The target is a phosphotransferase from Streptomyces.

Target sequence: MSSRVEPLQQGDPRRIGPYRVVGRLGSGGMGAVYAALSGAGERMAVKVVHPAQAADDVFRARFRREVQLSQRVTGPCLVPVLDADTEGALPWLATPYVPGLTLDRHVAADGPLAGSHLYALAAGTAAALTAIHAAGVIHRDVKPPNVILAPSGPQVQSGSVSGGPPGVSIPRR

Starting binder sequence: SIYDQFDKSGVPLARRLAEEPEDDEEFQEALDELAEELEEKGEENLTDEQLEVLSVVNLFREVIRPRR

The two are predicted to dock like this:
């Protein structure tokens, strides 16, 4: 696991759906994101909704919609949603684990982007948004914590994966 | 407005930033002007496409000039 993975705390689950939890990636008021392993040993990031939000029908409907929209989108520079359970007692979604720092952490550690790094970010962001728009979705939560600077280039993820509250997923128009 | 010259999404803005060999100061000024125009309308008055543009603009403003 990369430097983003923190030790589990008391009360953290040991398993979410088919995934074995091995560490923490983040948490917020609406849910937590865990580092996990699939049955085949693949590295995953799994977001679990907090029980209070899981009991809120409005929140569940928004989470279900966000997952539905996210699963329709594939393309370059995007972190795909590979698996989810929106109907269980504690809803969750799973993506591949992408190694690297989020953009906000990179800027905090290494300073502002300029030159070729800035242009690579712009190109990757454009590619990701093009793929999102091709699926009839608009991403309203493009912000530094939602971009990972991976060895393959920038990778845009939904707000749901960053450990914050479920983002407002843009309905199809 | 500035985005009337482009597609109503963040994709054209991101592509312009990736393709134009402008110095950082010109990019910063263009980003600030677009952000101010959208913010003056009030976020509750923006379309989903305009909100995406604003989020992309603010992403780039933060990585060029991070908050202290």

All structures and changes in binding described here are computed predictions, not measurements.

The first mutant, V11Q/V63A, is predicted to bind more weakly than the starting design, our initial reference. Binder V11 rests against target L129, while V63 nestles among target L103, V107, L113 and L121 and forms a backbone hydrogen bond with L113. The mutant cannot be placed reliably on the target. A polar side chain beside a leucine and a smaller one in a hydrophobic pocket are both plausible costs, but we cannot separate them.

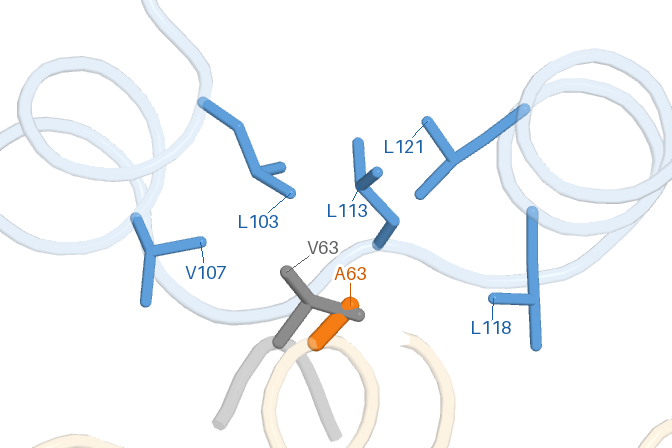
V63A beside target L103, V107, L113, L118 and L121, with the old side chain gray, the new one orange and target residues blue. Dashes in these pictures mark polar contacts in a single prediction; the text follows the consensus of the predictions, so the two can differ.

E52M/S55Q also gives weaker predicted binding. In the reference, binder E52 lies against target H133 and I138 and hydrogen-bonds to H133 and the backbone of H139, while S55 touches target V142. Methionine cannot reproduce the polar interactions of a carboxylate, but with two mutations and no trustworthy model of the complex, the cause remains open.

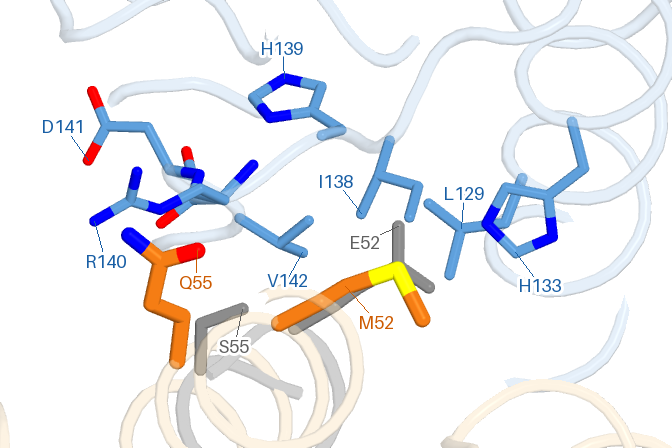
E52M/S55Q laid onto the reference pose, near target H133, I138, H139 and V142.

With D24R, predicted binding is essentially unchanged. Binder D24, in helix 3, has no stable partner on the target, and arginine only grazes target A114. Reversing the charge here seems to matter little, and the reference stays.

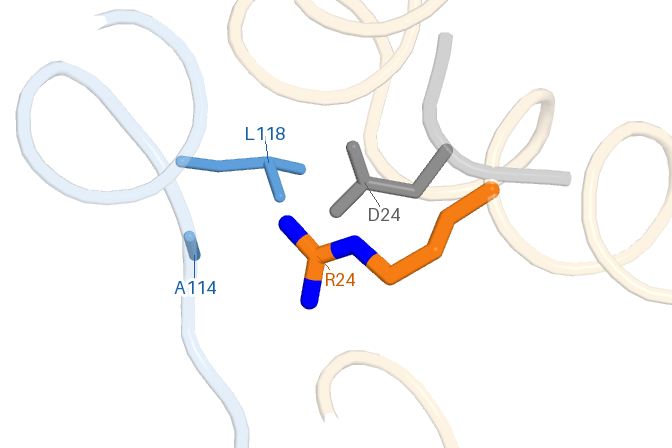
D24R with target A114 and L118.

S55Q/L59M is predicted to bind about as tightly as the reference. Where serine only touched target V142, binder Q55 lies along R140, D141 and V142 and hydrogen-bonds to their backbone. M59 keeps the leucine's target neighbors, L103, V142, K143 and P144. The added hydrogen bonds bring no net benefit, perhaps because they mostly replace bonds to water, and the pair is not kept.

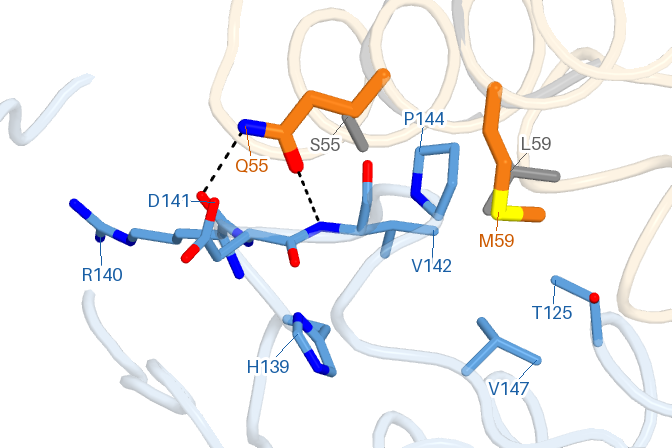
S55Q/L59M beside target R140, D141, V142 and P144.

V56A likewise makes no real difference to predicted binding. Binder V56, in helix 4, leans on target V142, whereas alanine only brushes T125, L129 and V142. The binder resettles, gaining contacts with target A114 and Y119 while losing those from A18 to target A122 and from D48 to target R140. These exchanges may roughly cancel.

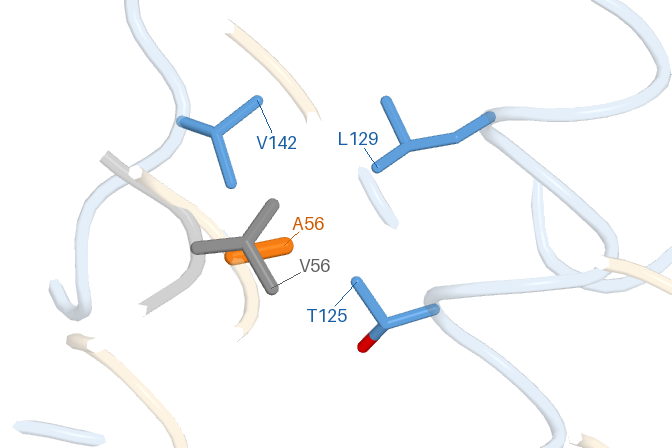
V56A with target T125, L129 and V142.

On its own, E52M is predicted to bind more weakly. Again no reliable complex emerges, so this mutation is sufficient to do harm without S55Q. The likely reason is the loss of the glutamate's hydrogen bonds to target H133 and the H139 backbone, which a nonpolar side chain of similar length cannot replace.

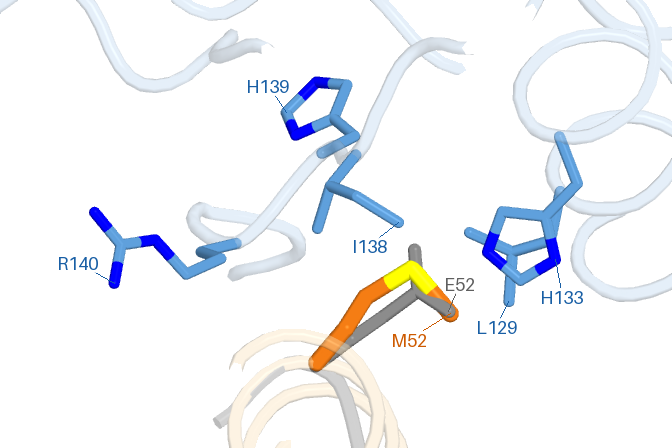
E52M near target L129, H133, I138, H139 and R140.

D48E/S55N leaves predicted binding much where it was. Binder E48 preserves the aspartate's salt bridge to target R140 and reaches I138 and I170, while N55 loses the serine's contact with V142. The binder moves, gaining contacts around target Y119 and giving up others at A122, A126 and L103. Either acid can evidently pair with R140, and the starting design remains the reference.

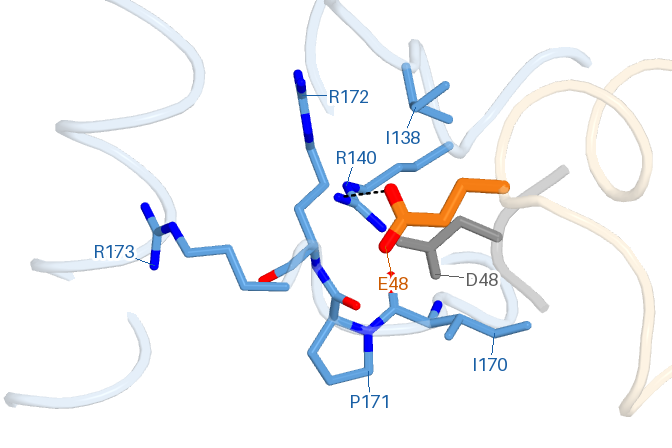
D48E with target I138, R140 and I170.

L59M alone is predicted to bind more tightly and becomes the reference. Binder M59 retains target L103, V142, K143 and P144 and extends to L121 and T125. The longer, more flexible side chain may fit this largely hydrophobic hollow better, although the binder also repositions and sheds some contacts elsewhere. Since S55Q/L59M was neutral, Q55 appears to cancel the benefit.

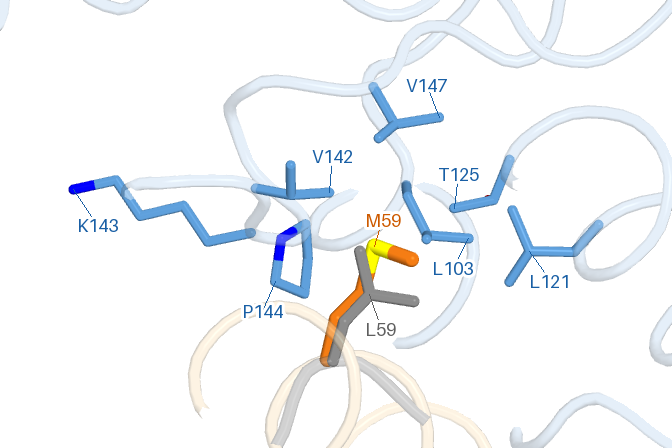
L59M among target L103, L121, T125, V142, K143 and P144.

Adding G10A/E62Y tightens predicted binding again, and both mutations are carried forward. Binder E62 touched only target P144, while Y62 covers V107 too, a nonpolar surface suited to an aromatic ring. In helix 2, G10 skimmed target R172 and A10 now skims L129. Alanine may steady that helix, where V11 and A14 gain contacts with target L129, T125 and A126. Neither mutation is tested alone, so the gain belongs to the pair.

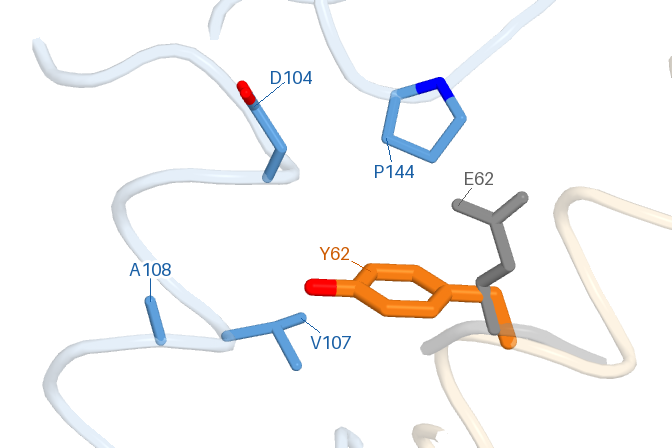
E62Y beside target D104, V107, A108 and P144.

D24Q is predicted to bind more tightly than that reference and replaces it. The aspartate had no steady partner, but binder Q24 hydrogen-bonds to target Y119. Nearby, binder L17 gains target L118 and A122, and E20 meets Y119, although M59 loses L121 and F60 loses L118. Arginine was neutral in the earlier background, so the glutamine's particular reach and hydrogen bonding may matter more than removal of the negative charge.

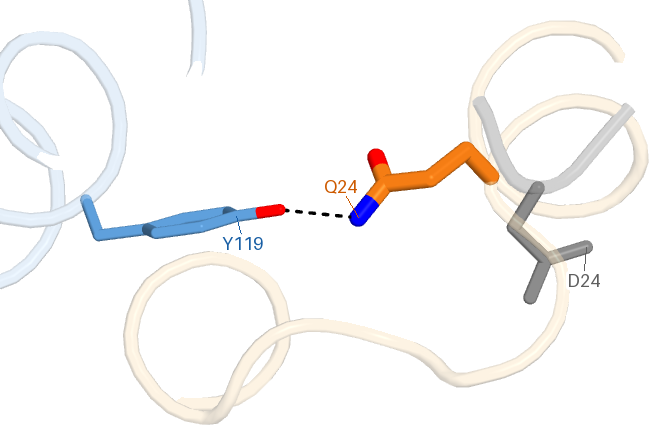
D24Q with target Y119.

For V11A/E20N, predicted binding is much weaker. Binder A11 makes only glancing contact around target L129, where valine sat firmly. N20, in the loop after helix 2, loses the glutamate's contact with target Y119, and the hydrogen bond from Q24 to Y119 disappears too. Either site could be responsible on this evidence.

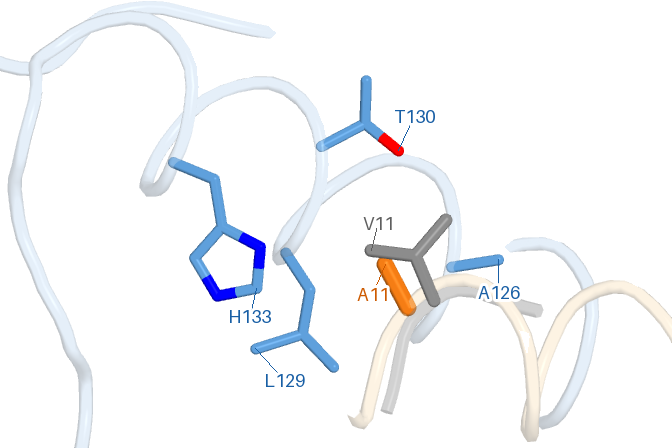
V11A, from the double mutant, near target A126, L129, T130 and H133.

V11A by itself is predicted to bind about as well as the reference, which is retained. The alanine again just brushes target A126, L129, T130 and H133, so the valine's bulk seems dispensable. The preceding loss therefore points to E20N, alone or in combination with V11A, and probably to the disturbed contacts around target Y119.

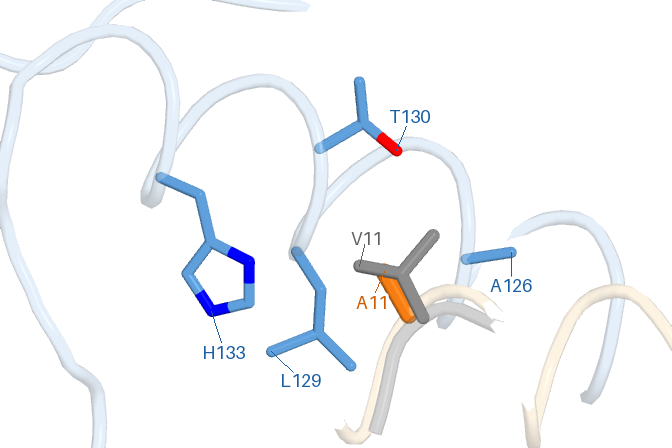
V11A alone, with target A126, L129, T130 and H133.

V63P is predicted to bind far more weakly. Binder V63 filled the pocket of target L103, V107, L113 and L121 and made a backbone hydrogen bond to L113, whereas P63 holds no lasting contact. Proline lacks an amide hydrogen and tends to distort helices, so it probably disrupts both backbone and packing. The binder is displaced, and even the distant hydrogen bond from its R15 to target T130 is lost.

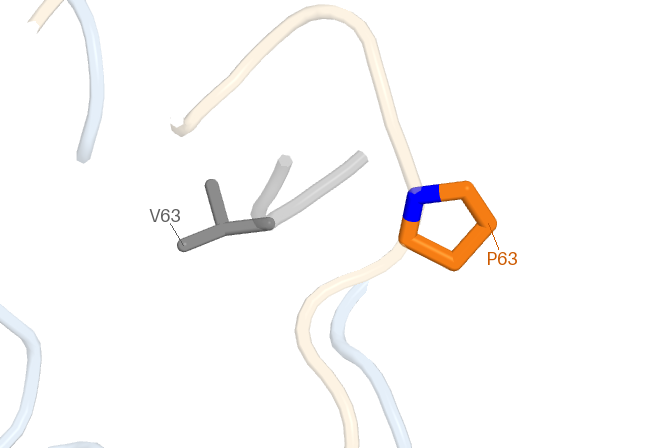
V63P with the old binder laid onto the new pose, where no target residue is close enough to be drawn.

A large drop in predicted binding also follows L17E/P66L. Binder L17 lay against target L118, Y119 and A122, and glutamate abandons that patch. P66, just beyond helix 4, sat on target V107 and P112, while leucine scarcely reaches P112. The binder changes position, and V11 and A14 lose contacts. A charge facing a hydrophobic patch and a floppier tail could each contribute.

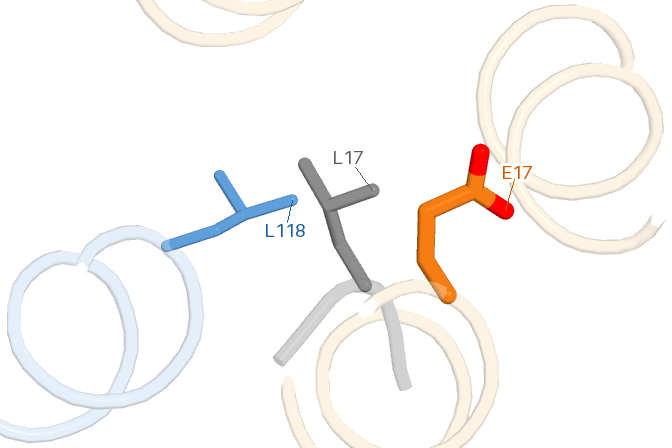
L17E near target L118, with the old binder laid onto the new pose.

D48S/F60W is predicted to bind much more weakly as well. Binder S48 keeps target I138 but forfeits the salt bridge to R140. F60 fitted against target L121, A122 and T125; the larger W60 leaves L121, touches A122 and A126, and hydrogen-bonds to T125. The binder shifts, again at the expense of V11 and A14 contacts. The lost charge pair, the bulkier ring or both may be responsible.

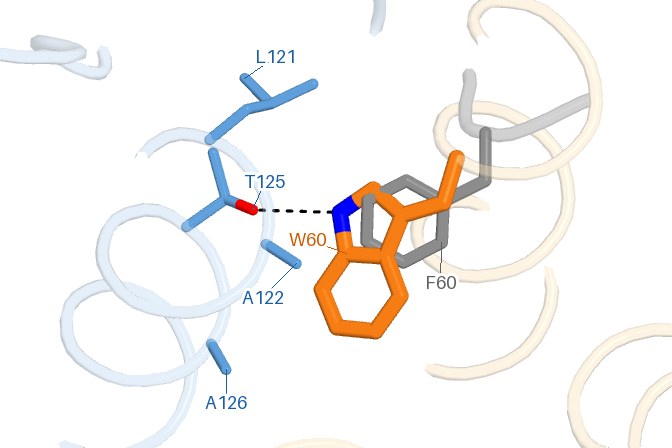
F60W with target L121, A122, T125 and A126.

F60A weakens predicted binding sharply. Alanine retains none of the phenylalanine's steady contacts with target L121, A122 and T125, and binder L17 also lets go of target L118 and A122. The ring thus appears both to fill hydrophobic space and to support the neighboring contacts of helix 2.

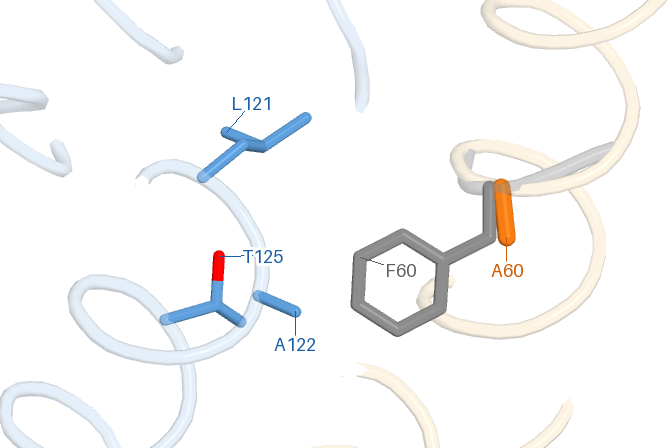
F60A with target L121, A122 and T125.

The best design overall is G10A/D24Q/L59M/E62Y, which has a confidently modelled interface and is predicted to bind far more tightly than the starting design.

Final binder sequence: SIYDQFDKSAVPLARRLAEEPEDQEEFQEALDELAEELEEKGEENLTDEQLEVLSVVNMFRYVIRPRR

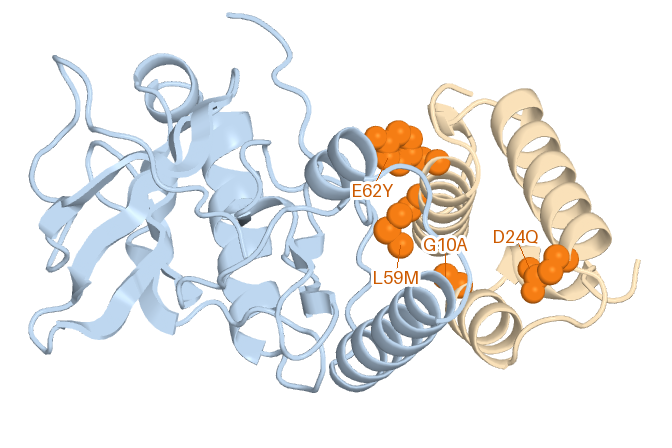
The final complex, with the target pale blue, the binder pale orange and side chains that differ from the start as orange spheres.

For this target, the predictions favor a hydrophobic core on binder helix 4. That means phenylalanine at 60 against target L121, A122 and T125, methionine at 59 between L103 and the V142 to P144 loop, and valine at 63 with its backbone bonded to L113. Tyrosine at 62, supported only together with alanine at 10, extends the cover over target V107. Binder L17 and P66 lie on flanking nonpolar patches and are best kept, though they were only changed together.

Around that core, the models favor specific polar partners: glutamate at binder position 52 for target H133 and the H139 backbone, and glutamine at 24, with E20 nearby, for target Y119. An acid at 48 for target R140 looks prudent, although its removal was never isolated. Binder positions 11 and 56 tolerate alanine, and larger amides at 55 show no advantage. The predictions argue most directly against methionine at 52, alanine at 60 and proline at 63, and suggest caution with asparagine at 20, a charge at 17 or a larger ring at 60.